A protein surface built from helices poses a problem of mixed chemistry: nonpolar side chains lie among charged ones, and a binder has to cover the first kind without leaving the second cut off from both water and a partner. The target here is the flagellar protein FliT from Simiduia, and the binder is a miniprotein of 86 residues that meets it with two helices.

Target sequence: MSLVPHSQLRLVRIRKALEGALAAQEWDRLRQLDVDLMAALDQASDDPNRHPETLLSELAVIVDLYKDLVLSNELHRQTGGI

Starting binder sequence: HMSPDEKAKAKRRKELIKEIRALKKKILNLEERMIDEIEKGLGYAAQGPEMDKKIQKTLNKLKKMLAKLIEMVQEFIDLNLELAAV

Predicted structure:
């Protein structure tokens, strides 16, 4: 089992921060994390020591977080909670 | 009674939901195909620069698709907040 490069560990930390911001509905923090995510993805994608399978797996988790946000907000709005 | 501006925002919000779901599916399908190719390549003696080039090409495409997804999610959040503010 190879060491995951530092660039990919940064992605993992950002994904965990995204989970926290979404759970707390911290939309301003989410906007900053969106910027950090794209920068970290660039860094990991260009890292010559990248581990492709874990990188793609992490991206899939991140994409699901955004999808879950949309689904959660849609369900809340459908109930007329406002 | 919704104003014309509020009706337009509600319509755009519905369009965004459809676009976000469609783009998410495209992203995950692309990732699944790339993972399958990597796993098949791991079973052969020489994974060379051609597989690395394919991975980079896929990552470049995924970066563009993710940037678009994030843009749409940001607009979706903004519309939700605007429609909820009364």
């Amino acid at each position: 089992m190879s060491l995951v490069p530092h660039s990919q560990l940064r992605l993992v930390r950002i994904r965990k921060a995204l989970e926290g911001a979404l759970a707390a509905q911290e939309w301003d923090r989410l906007r900053q994390l969106d910027v950090d995510l794209m920068a970290a993805l660039d860094q990991a994608s260009d890292d010559p020591n990248r581990h492709p399978e874990t990188l793609l797996s992490e991206l899939a988790v991140i994409v699901d977080l955004y999808k879950d946000l949309v689904l959660s907000n849609e369900l809340h709005r459908q109930t007329g909670g406002i | 009674h919704m104003s014309p501006d509020e009706k337009a925002k509600a319509k755009r919000r519905k369009e965004l939901i459809k676009e976000i779901r469609a783009l998410k599916k495209k992203i995950l399908n692309l990732e699944e195909r790339m993972i399958d190719e990597i796993e098949k390549g791991l079973g052969y003696a020489a994974q060379g620069p051609e597989m690395d080039k394919k991975i980079q090409k896929t990552l470049n495409k995924l970066k563009k698709m993710l940037a678009k997804l994030i843009e749409m999610v940001q607009e979706f959040i903004d519309l939700n907040l605007e429609l909820a503010a009364v």

All structures and outcomes below are computed predictions, and none has been measured. Each design makes one or more replacements in the parent, the best binder up to that point.

With L28I and L59A in place, predicted binding falls sharply. In the parent, L28 on the first helix rests against target A60, while L59 on the second lies among target S45, R50 and L55. The variant cannot be placed reliably on the target, so its contacts are unknown. Alanine may leave a cavity where leucine sat, but the two replacements cannot be judged separately. The starting binder remains the parent.

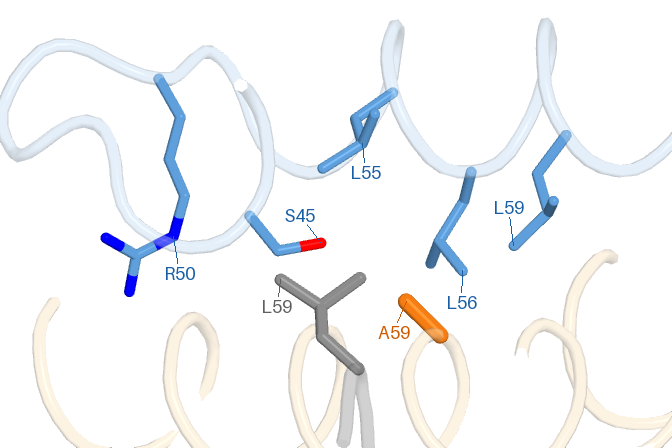
L59A beside target S45, R50 and L55, with the old side chain in gray, the new in orange and target residues in blue. Only one of the repeated predictions is pictured each time, with dashes for its possible hydrogen bonds; the text goes by what most predictions agree on, which may be fewer bonds.

The modelled affinity of the L59F, L62W variant, set against the parent, comes out far behind. F59 keeps target S45 but exchanges R50 and L55 for the target's own L59. Binder position 62, formerly just brushing target L56 and L59, now presses on L41, L59 and V63. Several first-helix contacts disappear, which suggests that two aromatic rings crowd the interface. Neither is kept.

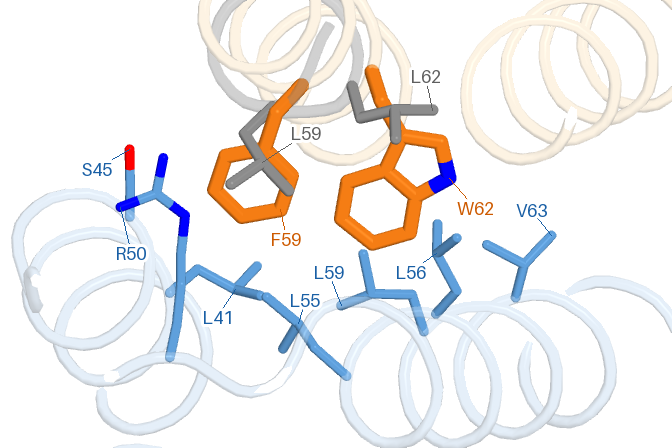
L59F and L62W among target L41, S45, R50, L59 and V63.

Combining L28F, I38E, A67M and Q74H yields a binder predicted to grip the target less firmly than the parent. F28 loses its hold on target A60, and E38 puts a carboxylate beside target E53, where repulsion is likely. M67 still meets target M38, and H74 preserves the hydrogen bond to target D34 while also reaching L30 and R31. The first-helix replacements seem the likelier cause, but all four are dropped.

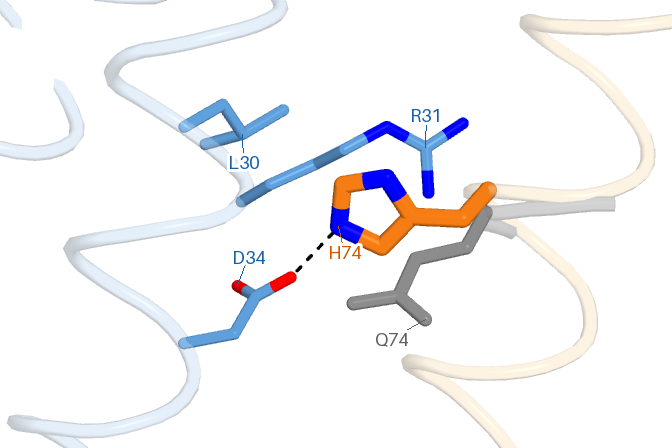
Q74H beside target L30, R31 and D34.

Assessed together, I38M, L42M, L62M and L66V give a binder that is expected to underperform the parent. M38 of the binder adds a contact with target P52, M62 settles against target L56 and L59, and M42 finds no lasting partner. Shortening binder L66 to valine trades target L37 and M38 for L41. Uncovering that nonpolar pair may cost more than the methionines gain, and the parent stands.

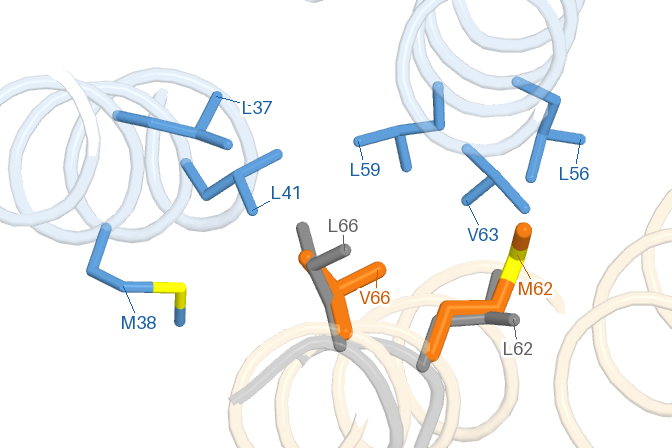
L66V and L62M with target L37, M38, L41, L56 and L59.

The K63Q, I70P variant is predicted to bind far less tightly than the parent. Binder K63 had formed a salt bridge with target D42, and I70 had covered target D34, M38 and Y66. No dependable complex emerges for the variant. Glutamine has no charge to pair, and proline lacks the amide hydrogen that a helix uses, so either could contribute. Both are discarded.

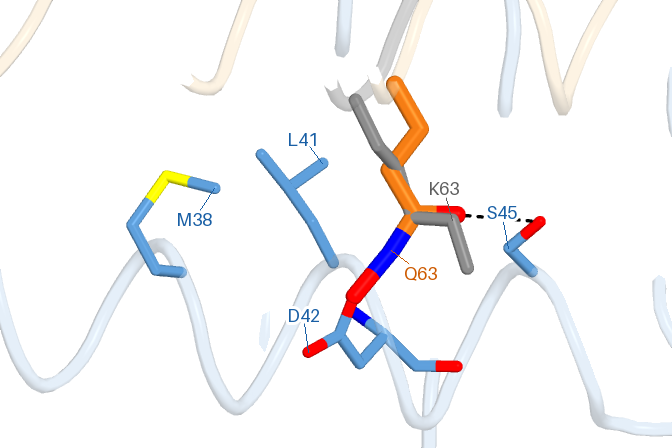
K63Q beside target L41, D42 and S45.

With L42K and I70L in place, computed binding rises. Binder position 42, previously without a regular partner, now forms a salt bridge with target E53. L70 retains target D34, M38 and Y66 and adds L37, perhaps because leucine branches farther from the backbone than isoleucine. Binder K24 also comes against target D64. Either replacement may supply the gain, and this design becomes the parent.

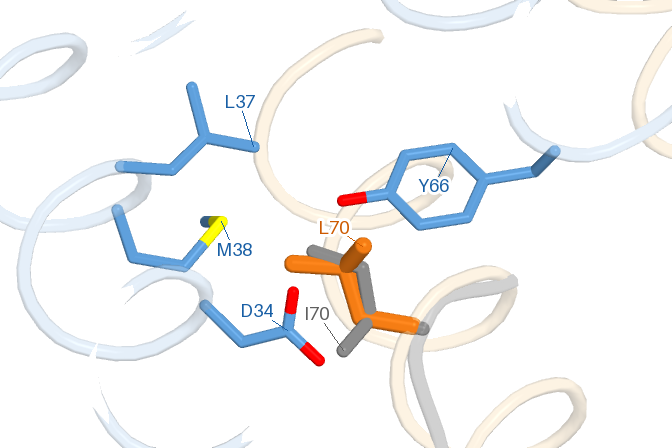
I70L among target D34, L37, M38 and Y66.

The predicted affinity of the K24Y variant comes out ahead of its parent's. Lysine had paired with target D64 but also lay near the positive charge of target K67. Tyrosine lies against the same target residues, V63, D64 and K67, and makes a hydrogen bond to D64. It plausibly keeps a polar link while relieving the repulsion. Y24 is carried forward.

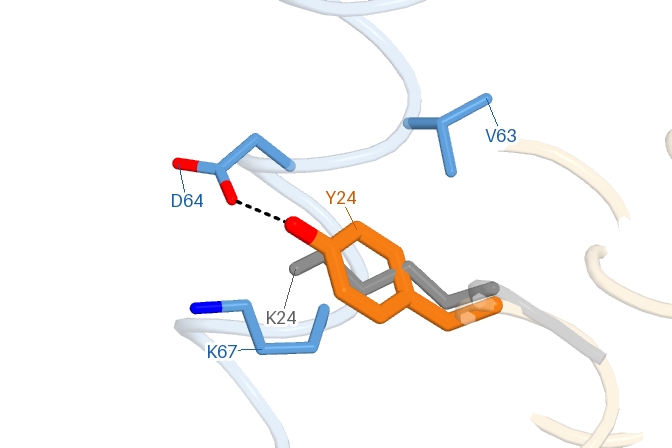
K24Y beside target V63, D64 and K67.

Pairing Y24K with E39Q yields a binder expected to hold the target less firmly. K24 recovers its salt bridge to target D64, and Q39 turns a like-charge approach to target E53 into a hydrogen bond. Although both look favorable, the preceding design suggests that giving up tyrosine is costly here, and glutamine apparently does not compensate. The parent keeps Y24 and E39.

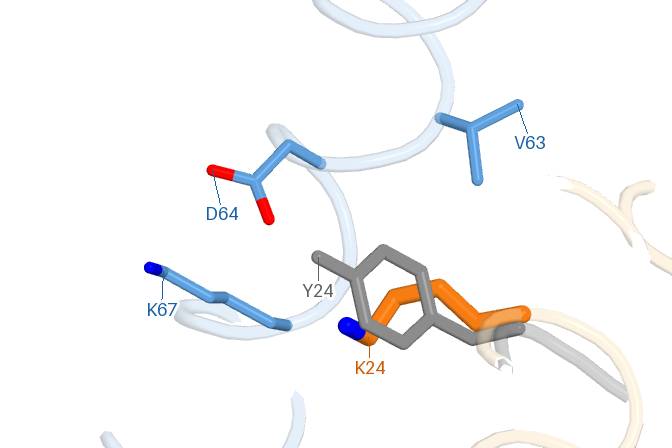
Y24K beside target V63, D64 and K67.

When A45V is assessed, the binder is predicted to perform like the parent. Neither alanine nor valine at this first-helix position makes a persistent contact with the target, which probably explains the indifference. Binder R13 parts from target R77 without evident cost. The replacement is not adopted.

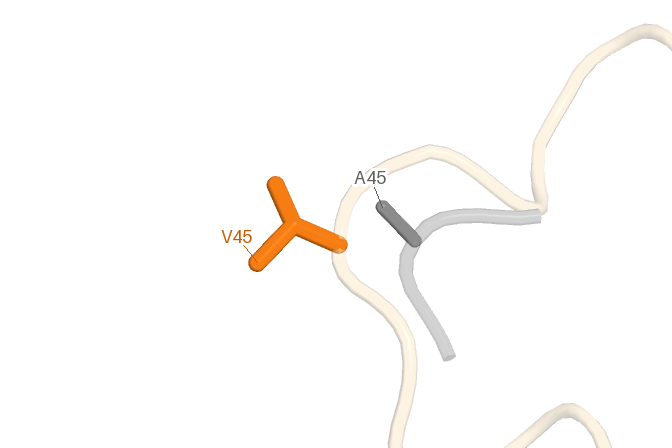
A45V, with no target residue near enough to be drawn.

The Y24K, E31Y, E32Q, F76W variant should, by prediction, bind more tightly than the parent. The binder shifts on the target. Whereas E31 had touched target L59 and A60, Y31 takes over the site that Y24 occupied, covering V63, D64 and K67 and hydrogen bonding to D64. K24 moves to target V70, W76 exchanges target N73 for L69 while keeping V70, and Q32 has no stable contact. Binder L28 now meets target L71, while binder I17 leaves V70. The recurrence of tyrosine suggests that this patch suits it, although no single replacement can take the credit. All four pass into the new parent.

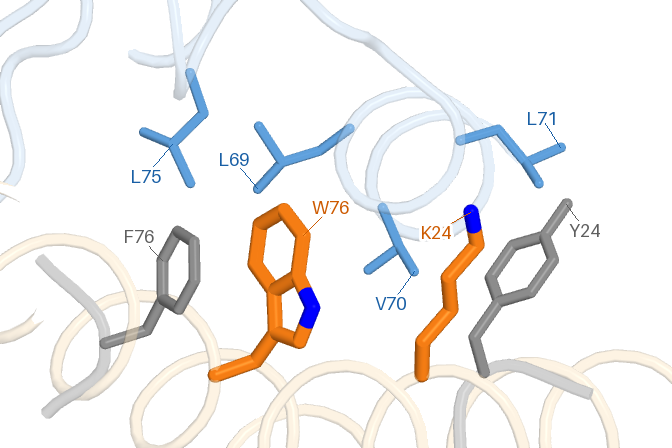
Y24K and F76W near target L69, V70, L71 and L75, with the old binder laid onto the new pose.

With K24F and I55T in place, modelled binding drops steeply. F24 leaves target V70 for V63, Y66 and K67, and T55 loses the contact that isoleucine made with target P52. The binder shifts again, carrying Y31 from target V63 to L56. Two aromatic residues may be competing for one patch, though the loss at P52 could also matter. The parent is retained.

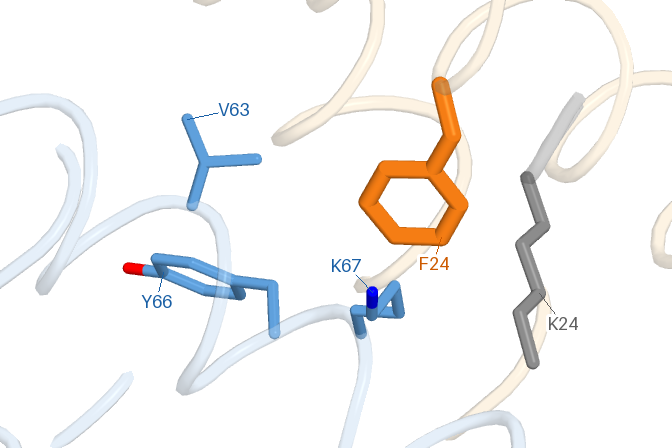
K24F near target V63, Y66 and K67, with the old binder superimposed on the new pose.

The computed affinity of the Y31P, K42L, L70I, W76F variant comes out about even with the parent's. P31 touches only target K67, L42 gives up a hydrogen bond to target S57, I70 loses target L37, and F76 trades target L69 for L75. Binder Q74 gains hydrogen bonds to target R31 and D34, which may offset some losses. Still, the contacts do not explain why a proline within the helix is tolerated. The parent is unchanged.

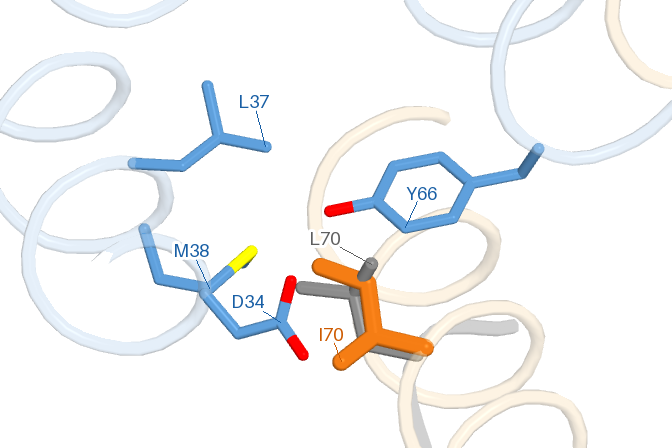
L70I among target D34, L37, M38 and Y66.

L28I with I35D yields a binder predicted to grip about as firmly as the parent. Isoleucine at 28 meets target L71 just as leucine does, whereas D35 loses the contact with target A60. That contact may be dispensable because binder I38 also covers A60 in the parent. Neither replacement is taken up.

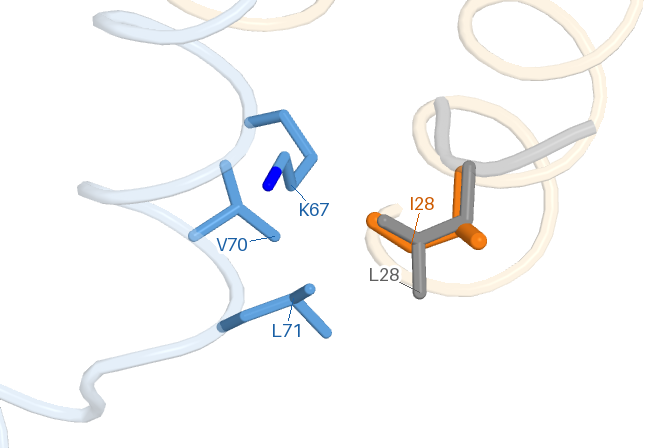
L28I beside target K67, V70 and L71.

Assessed alone, D52E leaves a binder expected to perform much like the parent. Both side chains form a salt bridge with target R50, and the flexible arginine presumably accommodates the extra methylene group. D52 stays.

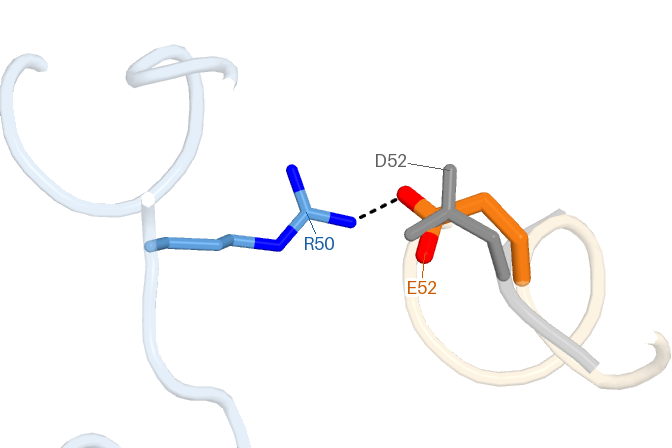
D52E beside target R50.

The L59N, L70V, W76Y, L81F variant is expected to bind much less tightly than the parent. It has no trustworthy placement, so only the old contacts offer guidance. Asparagine puts a polar group where leucine met target S45, R50 and L55, and valine shortens the side chain that reached target L37. The other replacements reshape residues that lay on target L69, V70 and W27. Any of these could weaken the second helix's hold, and none is kept.

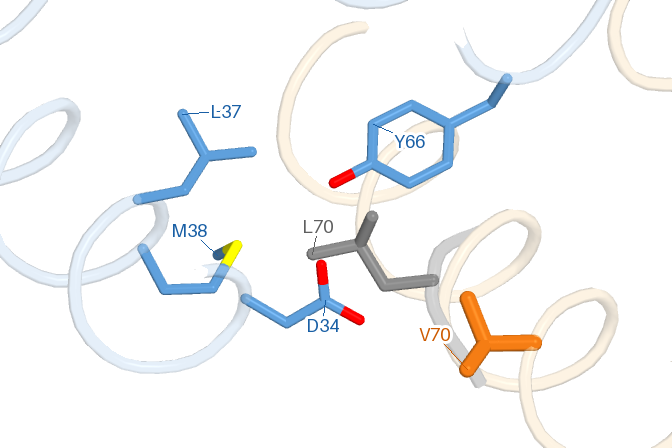
L70V near target D34, L37, M38 and Y66, with the variant laid onto the parent's pose.

With I38F, W76L, L81I and A84F in place, predicted binding falls a long way. Binder position 38 moves from target L56, L59 and A60 to P52 and E53. L76 loses target L69, I81 only grazes target W27, and F84 finds target R77. The whole binder shifts, and its residues 24, 27 and 28 lose their contacts with target V70 and L71. The new contacts seem a poor exchange for this nonpolar packing, and the parent stands.

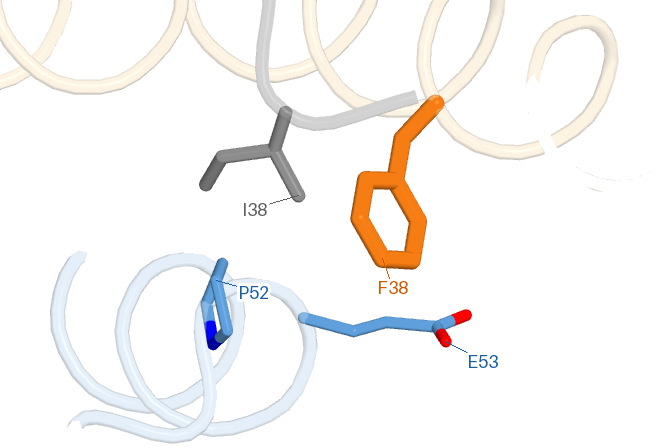
I38F near target P52 and E53, with the old binder overlaid on the new pose.

The best design overall therefore carries E31Y, E32Q, L42K, I70L and F76W, with lysine restored at position 24. Its interface is modelled with confidence, and its predicted binding is far better than that of the starting binder.

Final binder sequence: HMSPDEKAKAKRRKELIKEIRALKKKILNLYQRMIDEIEKGKGYAAQGPEMDKKIQKTLNKLKKMLAKLLEMVQEWIDLNLELAAV

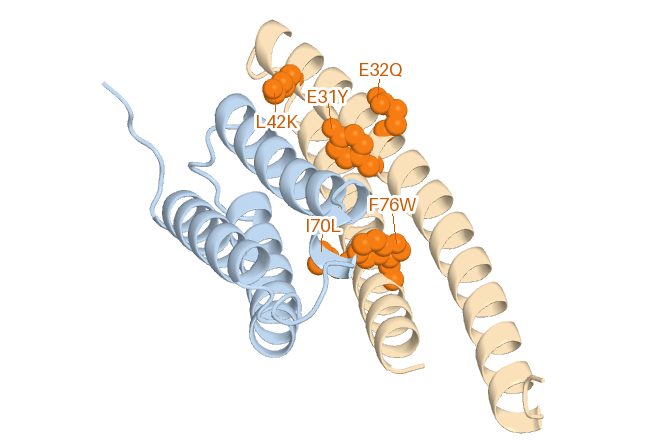
The final complex, with the target in pale blue, the binder in pale orange and side chains that differ from the start as orange spheres.

Against FliT, the predictions favor a long nonpolar face with matched charges along it. On the binder's second helix, L59, L62, L66, L70, W76, I77 and L81 cover the target, mostly with medium-sized aliphatic side chains, while D52, K63 and D78 pair with target R50, D42 and R31. Glutamate serves equally at 52. On the first helix, I27, L28, M34 and I38 provide packing, and K42 offers a hydrogen bond to target S57. The clearest single preference is for tyrosine over lysine against target V63, D64 and K67, a site filled in the final design by Y31, although one combination loses that tyrosine without predicted cost.

The predictions disfavor designs with a small, polar or aromatic residue at binder position 59, an acidic or larger one at 38, valine at 66, valine or proline at 70, or aromatic rings at both 24 and 31. Each of these cautions comes from replacements made in combination, so it marks a likely risk and leaves the individual cause open.